The target was a GCN5-related N-acetyltransferase from Thermomonosporaceae: MRIEVDRLDGRRVMAIADRITALYRSCYRRPPWSETPEQMASYDGKLAEAAARPGFTALTAAAGNGRRRLLGVCYGWPTPALSEGDRVHDAVTRAFGAARAAELIGGAFAVAELFVHPDAQGQGIGRRLVQAVVRDRPAAWLITYARSPAARLYRSLGWRDQGPLPADLYPRLRLSLFTLRAPAEASSTPP

The starting design was a 64-residue minibinder: MSEETKQDVREFIEDFRELVESGLYDKDDSLLHFLVRQQAAQFYPLMDEEQQEEMEELVKKFKS

Co-folded model of the target and the binder:
């Protein structure tokens, strides 16, 4: 199966919003979550809100001629300079202090969503999407459960686990801040 | 499956069980639901049958 990865801005994402929503539903209608269409109905609005953000970027993975089968999507946006009232940004600030938080996430590309069709797992689609969405960016960040399959993937791609988010955000969830920085331009080993 | 992965699965179930049993969360917290939904989906295929049964029960309580 030939899989094509494409880069879309918010306008182009909204042109295929129904296909992206259908993919989201395919991921979360399954056990253990077994979400109904009603329980997932808010996703349309969340996608539209994301697509309207300055610098929004999405990567899609699709198969077949004309890319008819959507198999995966990953998207995010640059972190705005002012992030007051954002619960995640506030948690990063509490965990690392204002100066360090600005170094880690200020202006960095926030990876906000990644999902791959359950029947297309095991083909490296998630890896390709994450690598593509952050390619050519000086820095990126995300939060996830510190010890999970996704965290193992991010570590294998060179992401660094910067440490835990504060326990009072969600006391039982062991969430960590993961960051990625672009490699240096100059050769590190001339003869 | 490695012993490290089996341990990660057990720890996730224990953490989620403690969260759900505590009741110390807002049922309308959309960020919490997003994070839990994502983590449960990743770990569920790695669980044995007994773990999957418990996980499904915990999700029902979490959503109720």
């Amino acid at each position: 199966m030939r899989i094509e990865v494409d880069r879309l801005d918010g306008r182009r994402v909204m042109a295929i919003a129904d296909r992206i929503t259908a993919l989201y539903r395919s991921c979360y209608r399954r056990p253990p979550w077994s979400e109904t269409p009603e329980q997932m109905a808010s996703y349309d609005g969340k996608l539209a809100e994301a697509a309207a953000r300055p610098g929004f970027t999405a990567l899609t993975a699709a198969a077949g001629n004309g890319r008819r089968r959507l198999l995966g999507v990953c998207y995010g946006w640059p972190t705005p300079a002012l992030s007051e009232g954002d619960r995640v940004h506030d948690a990063v600030t509490r965990a690392f202090g204002a100066a360090r938080a600005a170094e880690l996430i200020g202006g960095a590309f926030a990876v906000a969503e990644l999902f791959v069709h359950p029947d297309a797992q095991g083909q490296g689609i998630g890896r390709r999407l994450v690598q593509a969405v952050v390619r050519d960016r000086p820095a990126a960040w995300l939060i996830t459960y510190a010890r999970s399959p996704a965290a193992r993937l991010y570590r294998s791609l060179g992401w660094r686990d910067q440490g835990p988010l504060p326990a009072d955000l969600y006391p039982r969830l062991r969430l960590s801040l993961f960051t990625l920085r672009a490699p240096a331009e100059a050769s590190s080993t001339p003869p | 499956m490695s012993e490290e992965t089996k341990q990660d699965v057990r720890e996730f179930i224990e953490d989620f069980r403690e969260l759900v049993e505590s009741g110390l969360y807002d049922k309308d917290d959309s960020l919490l639901h997003f994070l839990v939904r994502q983590q449960a989906a990743q770990f569920y295929p790695l669980m044995d049958e007994e773990q999957q049964e418990e996980m499904e029960e915990l999700v029902k309580k979490f959503k109720s």

The site combined a basic patch around the target's Tyr145 (Arg147, Arg152, Arg172, Arg174), a largely nonpolar surface (Val88, Ile143, Tyr170, Leu175), the acidic Glu35 and Glu113, and a loop bearing Pro31, Pro32 and Trp33. The binder's first helix faced the arginines, its second ran across most of the site, and its third lay against the Trp33 loop.

All structures and binding outcomes here were computed predictions, and none came from an experiment. Each round mutated the best design so far, called the parent sequence.

## Round 1: Glu18

Arginine in place of Glu18 was predicted to leave binding about the same. The glutamate, on helix 1, had formed a salt bridge with the target's Arg172, and the arginine still rested against that residue without the charge pairing. The bridge therefore seemed to contribute little. The parent sequence was kept.

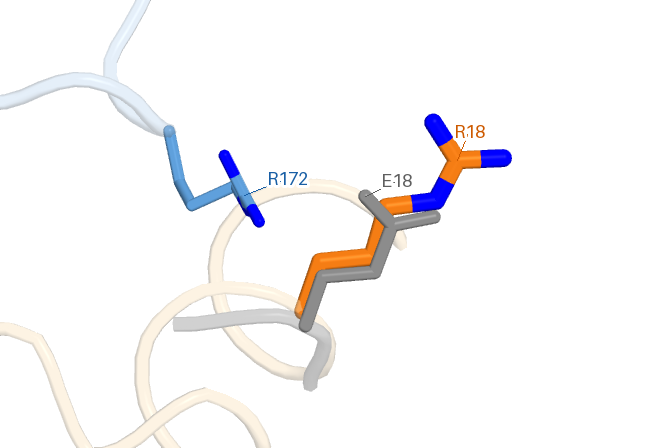
Arginine (orange) in place of the binder's Glu18 (gray), with the target's Arg172 (blue). Here and below, any dashes link polar atoms that lie close in one sampled model; the text counts only contacts that most of the models share.

## Round 2: Asp29 and Gln42

Proline in place of Asp29, together with valine in place of Gln42, was computed to be unfavorable. In the loop before helix 2, the aspartate had made a salt bridge to the target's Arg87 and a hydrogen bond to its Tyr170. The glutamine, on helix 2, had touched the target's Pro149 and hydrogen-bonded to the backbone of its Ala150.

Neither replacement held a steady contact, and the binder's Leu32 lost its backbone hydrogen bond to the target's Tyr170. New contacts with the target's Arg152 and Pro171 apparently did not compensate. This round alone could not separate the two mutations, and both were dropped.

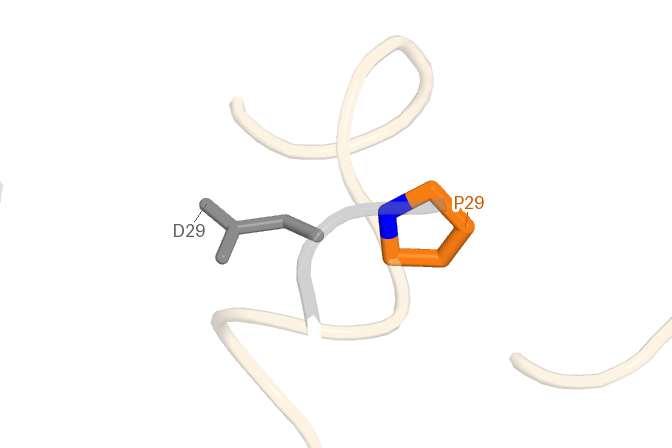
Proline in place of the binder's Asp29, with the old binder laid onto the new pose.

## Round 3: Leu32

With methionine in place of Leu32, the predicted effect was neutral. Both residues, early in helix 2, lay against the target's Tyr170 and made a backbone hydrogen bond to it, as might be expected of similarly sized nonpolar side chains. Leucine stayed.

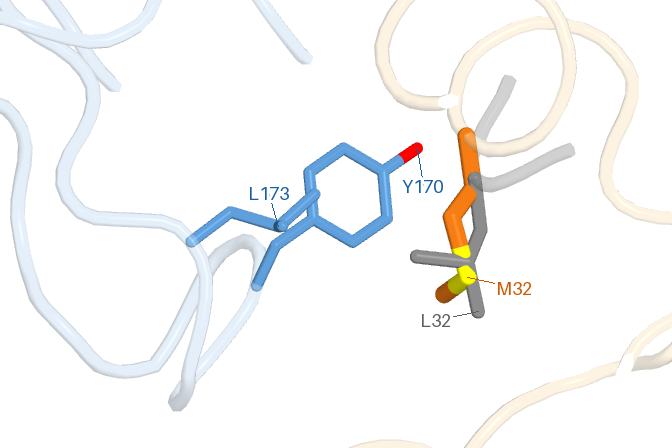
Methionine in place of the binder's Leu32, with the target's Tyr170 and Leu173.

## Round 4: Arg37

Glutamate in place of Arg37 left the modelled interface about as good as before. The arginine, midway along helix 2, had hydrogen-bonded to the target's Tyr24 and paired with its Glu35. Glutamate lost both interactions and brought a like charge near that acid, although it still touched the target's Tyr28 and Trp33. The contacts did not explain why this was tolerated. Arginine was retained.

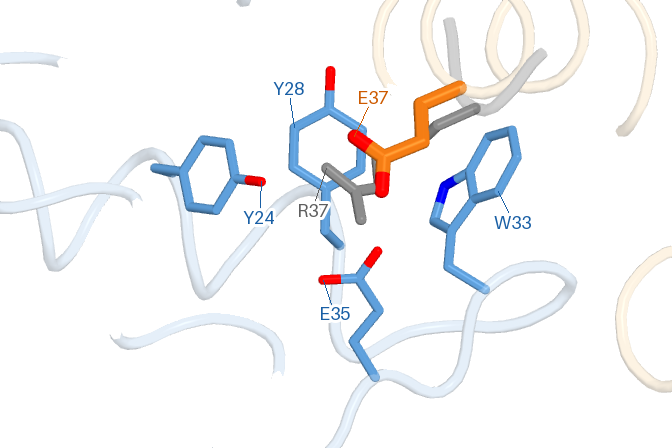
Glutamate in place of the binder's Arg37, with the target's Tyr24, Tyr28, Trp33 and Glu35.

## Round 5: Phe12 and Phe62

Isoleucine in place of Phe12 and leucine in place of Phe62 were together computed to be neutral. On helix 1, isoleucine preserved the contact with the target's Tyr145, while on helix 3, leucine lost the one with its Trp33. Packing gained elsewhere, against the target's Arg87, Pro171 and Leu173, may have offset the loss. Neither mutation was kept.

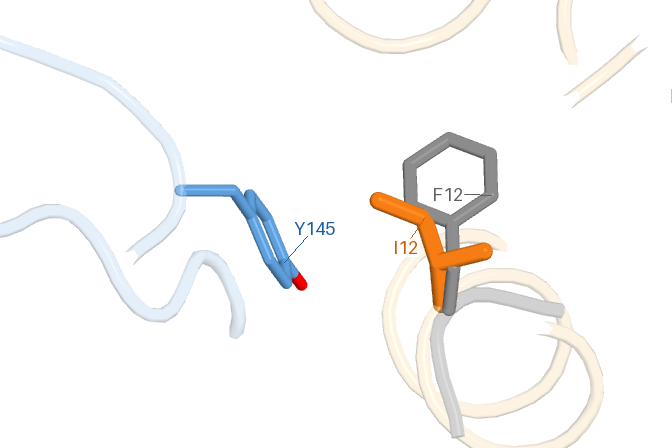
Isoleucine in place of the binder's Phe12, with the target's Tyr145.

## Round 6: Val36 and Leu46

Phenylalanine in place of Val36, with methionine in place of Leu46, was predicted to weaken binding. Both lay on helix 2. The phenylalanine met the same target residues as the valine, Trp33 and Leu173, and the methionine settled against the target's Pro149, which leucine had only grazed. No lost contact accounted for the result. The ring may have crowded a space suited to valine, but neither mutation was tested alone, and the pair was discarded.

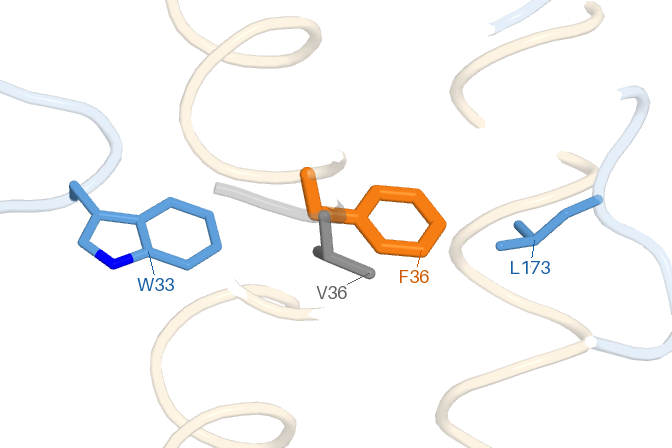
Phenylalanine in place of the binder's Val36, with the target's Trp33 and Leu173.

## Round 7: Ala40

Tryptophan in place of Ala40 made little difference to predicted binding. From helix 2, the large ring kept alanine's contact with the target's Trp33 and also reached its Pro32. Meanwhile the binder's Gln42 gained a hydrogen bond to the target's Ser148, and the binder's Lys63 stopped leaning on the target's Trp33. These changes may have cancelled out, and alanine stayed.

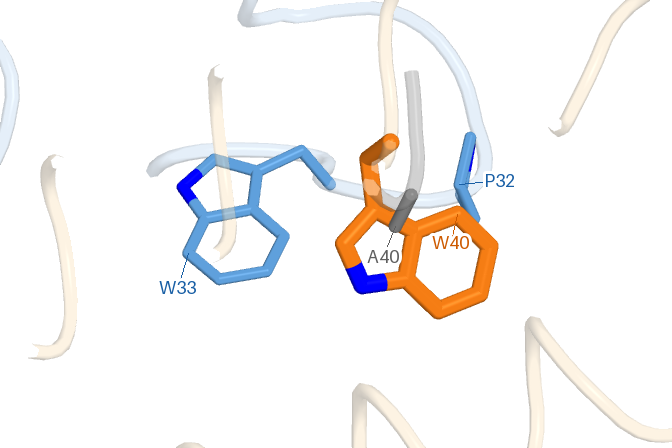
Tryptophan in place of the binder's Ala40, with the target's Pro32 and Trp33.

## Round 8: Gln42

Valine in place of Gln42, this time alone, had a neutral predicted effect. It touched the target's Pro149 but gave up the packing and backbone hydrogen bond with its Ala150, which thus appeared dispensable. By inference, the setback in round 2 came from proline in place of Asp29, alone or in combination. The parent sequence was unchanged.

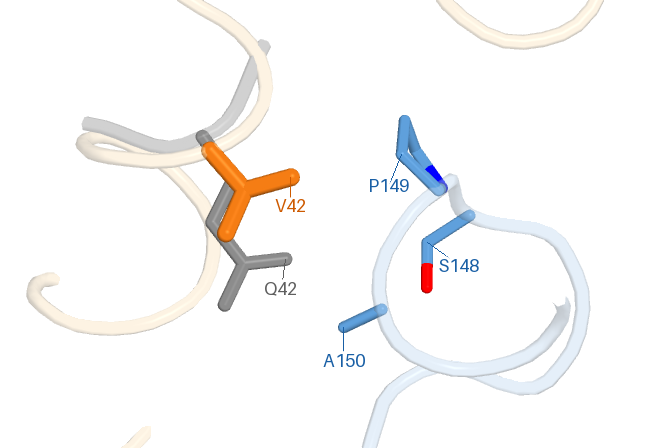
Valine in place of the binder's Gln42, with the target's Ser148, Pro149 and Ala150.

## Round 9: Phe34

Arginine in place of Phe34 was predicted to strengthen binding. The phenylalanine, on helix 2, had pressed against the target's Glu113. Arginine kept that contact and added a hydrogen bond to the backbone of the target's Ala112. The binder's Gln38 and Gln39 also gained hydrogen bonds to the target's backbone, at Ala112 and Tyr145, while the binder's Leu35 lost touch with the target's Leu175.

A bulky aromatic ring is generally a poor neighbor for a carboxylate, so removing it may have mattered more than any new bond. The mutation entered the parent sequence.

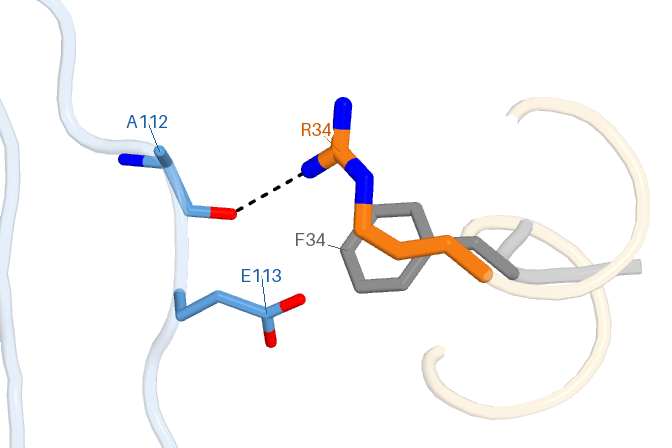
Arginine in place of the binder's Phe34, with the target's Ala112 and Glu113.

## Round 10: Ser30 and Leu31

With glutamate in place of Ser30 and phenylalanine in place of Leu31, the modelled interface improved. At the start of helix 2, the glutamate only brushed the target's Lys46, as serine had, though it offered a complementary charge. The phenylalanine kept leucine's contacts with the target's Val88 and Tyr170 and exchanged its Arg87 for the nonpolar Ile143.

Nearby, the binder's Leu35 shifted from the target's Ile143 and Tyr170 to its Leu175, and the binder's Arg37 gained a hydrogen bond to the target's Tyr28. The ring plausibly covered this hydrophobic surface better, but the gain could be credited only to the pair. Both mutations were carried forward.

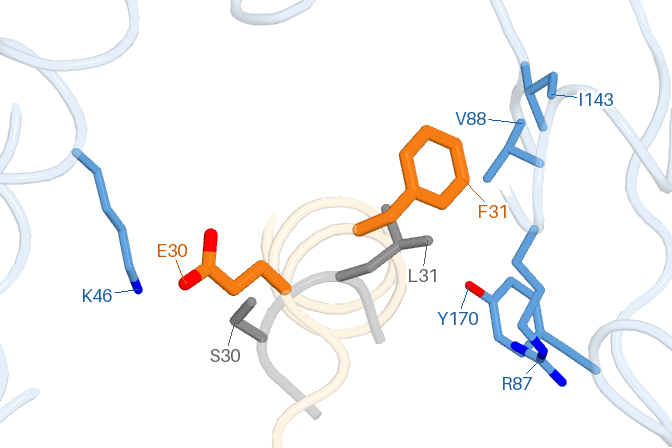
Phenylalanine and glutamate in place of the binder's Leu31 and Ser30, with the target's Lys46, Arg87, Val88, Ile143 and Tyr170.

## Round 11: Arg34

Valine in place of Arg34 was computed to be neutral. The short side chain scarcely reached the target's Ala112 and Glu113, and the hydrogen bond to the backbone disappeared. This supported the inference that round 9 owed more to losing phenylalanine than to gaining arginine. Arginine remained in the parent sequence.

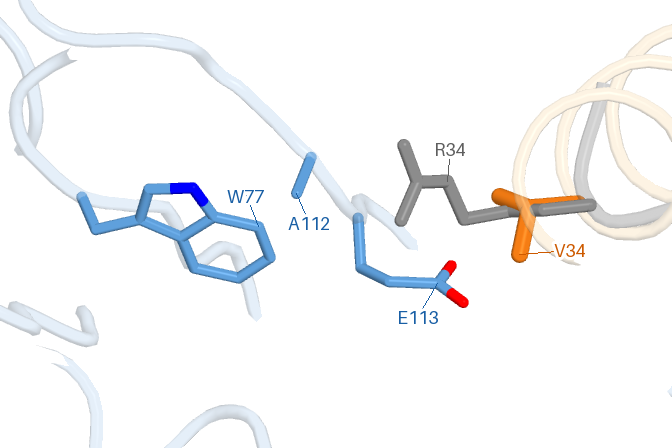
Valine in place of the binder's Arg34, with the target's Trp77, Ala112 and Glu113.

## Round 12: Gln39

Leucine in place of Gln39 was predicted to boost binding. The glutamine, on helix 2, had hydrogen-bonded to the target's Thr144 and lain against its Tyr145. Leucine kept only the tyrosine contact, and the binder's Leu35 now packed against the target's Thr144. An amide must shed water to enter an interface, and a hydrogen bond does not always repay that cost, so a nonpolar side chain probably suited this spot better. Leucine joined the parent sequence.

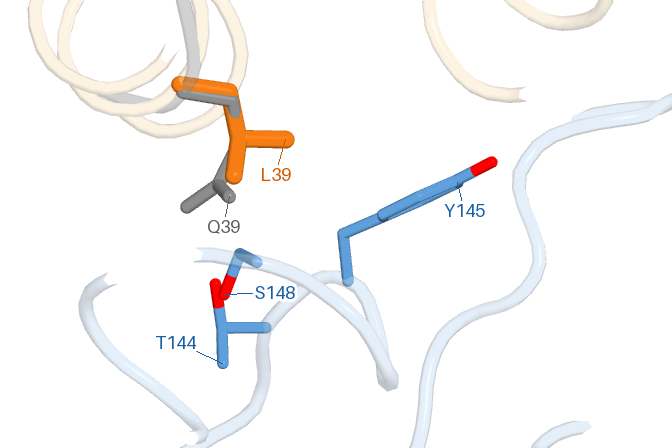
Leucine in place of the binder's Gln39, with the target's Thr144, Tyr145 and Ser148.

## Round 13: Glu56

Leucine in place of Glu56 brought no clear change in predicted binding. Like the glutamate, it reached from helix 3 to the target's Pro31 and Pro32, but the binder's neighboring Met55 lost its contact with the latter. Any benefit of a greasier side chain may have been spent that way. Glutamate stayed.

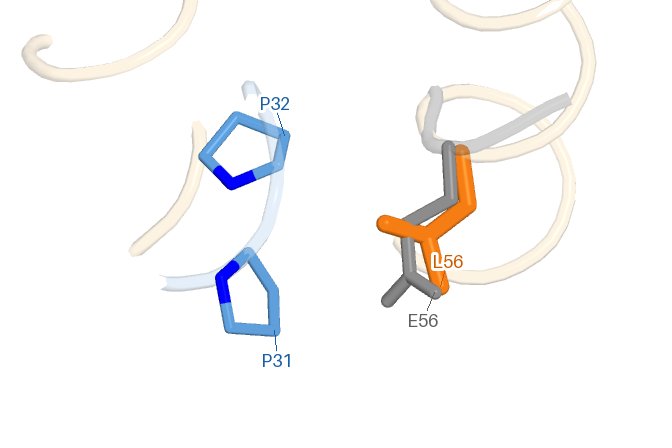
Leucine in place of the binder's Glu56, with the target's Pro31 and Pro32.

## Round 14: Glu56

For phenylalanine in place of Glu56, the predicted effect was also neutral. The ring merely skimmed the target's Pro31, Pro32 and Ser34, and the binder's Val36 and Met55 lost their contacts with that loop. The position seemed fairly indifferent to side-chain chemistry, and the mutation was not kept.

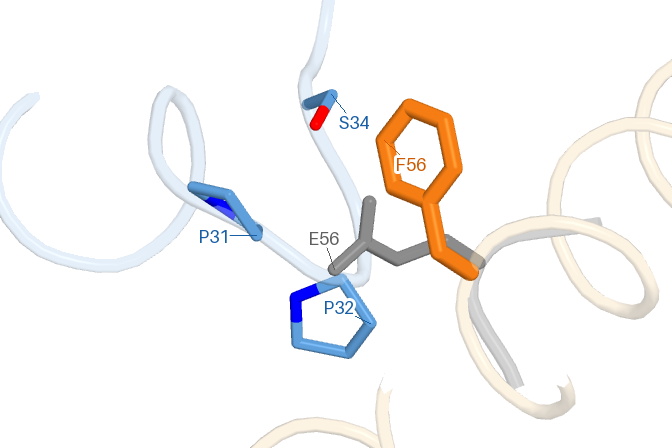
Phenylalanine in place of the binder's Glu56, with the target's Pro31, Pro32 and Ser34.

## Round 15: Asp8 and Leu35

With asparagine in place of Asp8 and valine in place of Leu35, the modelled interface held steady. On helix 1, asparagine still touched the target's Arg147 but lost the salt bridges to it and to Arg152. On helix 2, valine reached the target's Leu175 but no longer its Thr144. New contacts from the binder's Phe12 to the target's Tyr145 and Leu173 may have compensated. The parent sequence stood.

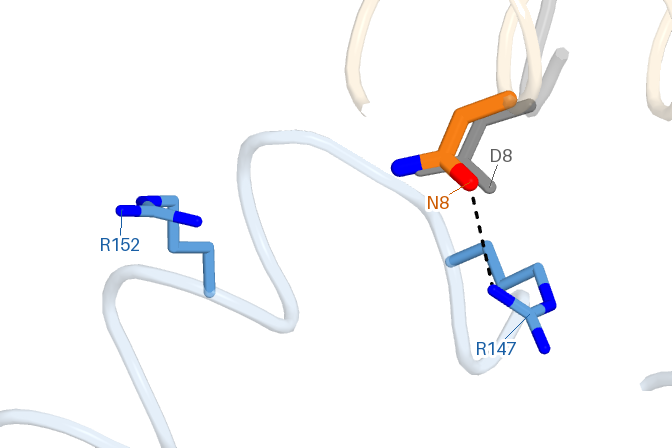
Asparagine in place of the binder's Asp8, with the target's Arg147 and Arg152.

## Round 16: Arg37

Isoleucine in place of Arg37 was predicted to diminish binding. In this parent sequence, the arginine hydrogen-bonded to the target's Tyr24 and Tyr28 and formed a salt bridge with its Glu113. Isoleucine offered only packing, against the target's Tyr28, Trp33 and Glu35. The binder's Arg34 took over the salt bridge but lost its hydrogen bond to the target's Ala112.

Glutamate had been tolerated here in round 4, albeit in an earlier parent sequence. The position therefore seemed to prefer a flexible polar side chain to a branched nonpolar one, without strictly needing a positive charge. Arginine was retained.

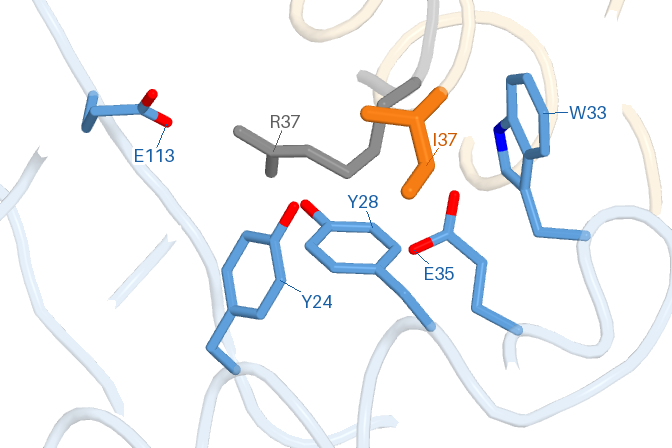
Isoleucine in place of the binder's Arg37, with the target's Tyr24, Tyr28, Trp33, Glu35 and Glu113.

## Round 17: Glu53

Lysine in place of Glu53 was computed to be neither favorable nor unfavorable. Neither side chain at this helix 3 position made lasting contact with the target, which probably explained why reversing the charge mattered so little. Glutamate was kept.

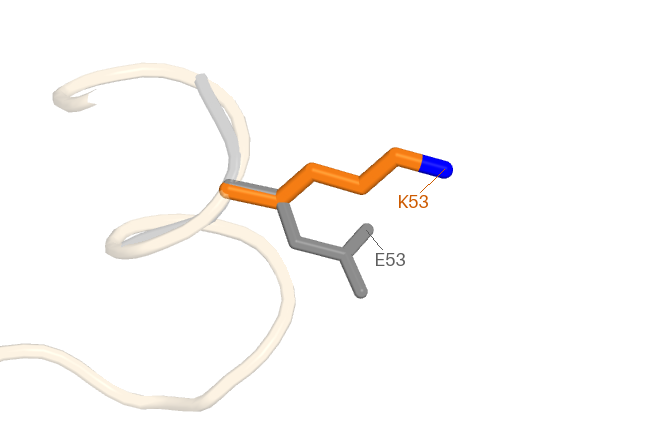
Lysine in place of the binder's Glu53.

## Round 18: Glu11

Glutamine in place of Glu11 left predicted binding essentially unchanged. It still lay against the target's Arg174 but could not form the salt bridge. As in rounds 1 and 15, an individual acid on helix 1 appeared expendable, perhaps because water competes well for such charges. The mutation was not adopted.

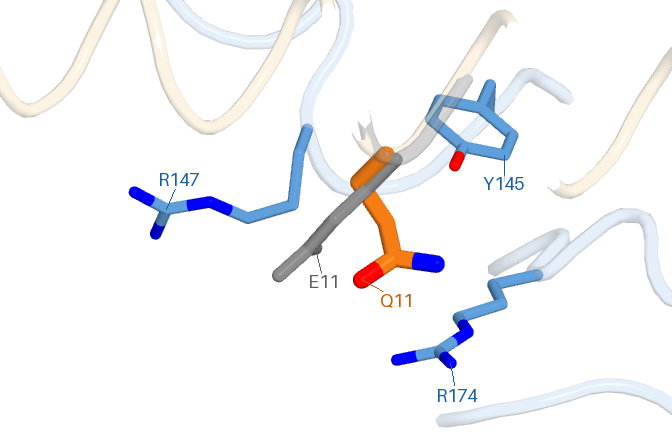
Glutamine in place of the binder's Glu11, with the target's Tyr145, Arg147 and Arg174.

## What the predictions favored

The best design overall was the parent sequence established in round 12: MSEETKQDVREFIEDFRELVESGLYDKDDEFLHRLVRQLAAQFYPLMDEEQQEEMEELVKKFKS

It carried glutamate in place of Ser30, phenylalanine in place of Leu31, arginine in place of Phe34 and leucine in place of Gln39. Its predicted binding was far better than that of the starting design, and its interface was modelled with confidence. In that model, the binder's Glu30 formed a salt bridge with the target's Lys46.

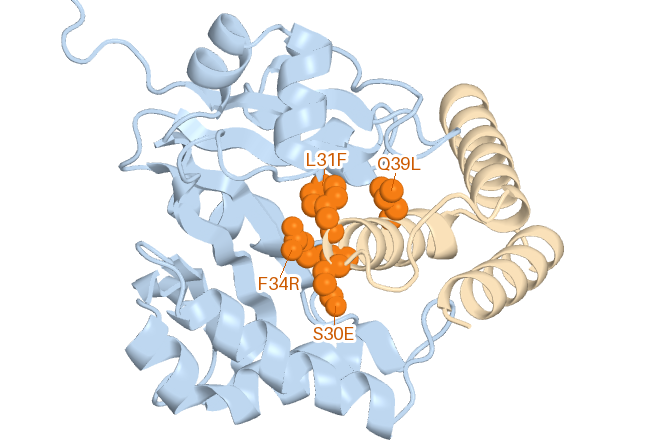
The whole final complex, with the target in pale blue, the binder in pale orange and the side chains that differ from the start as orange spheres.

The binder's helix 2 carried the core of the interface. The predictions favored a nonpolar leucine at position 39 against the target's Tyr145 and, as a pair, an acid at 30 near its Lys46 and an aromatic ring at 31 over its Val88, Ile143 and Tyr170. Binder position 34 did better with arginine than with phenylalanine, and valine served about as well as arginine. Position 37 appeared to want a flexible polar residue among the target's tyrosines and glutamates.

On the flanks, helix 1 presented acids to the target's arginines and helix 3 covered its Pro32 and Trp33, and both tolerated the mutations tried. The predictions argued against phenylalanine at binder position 34 and isoleucine at 37. With less certainty, because they were tested only in pairs, they also disfavored proline in place of Asp29 and the combination of phenylalanine at 36 with methionine at 46.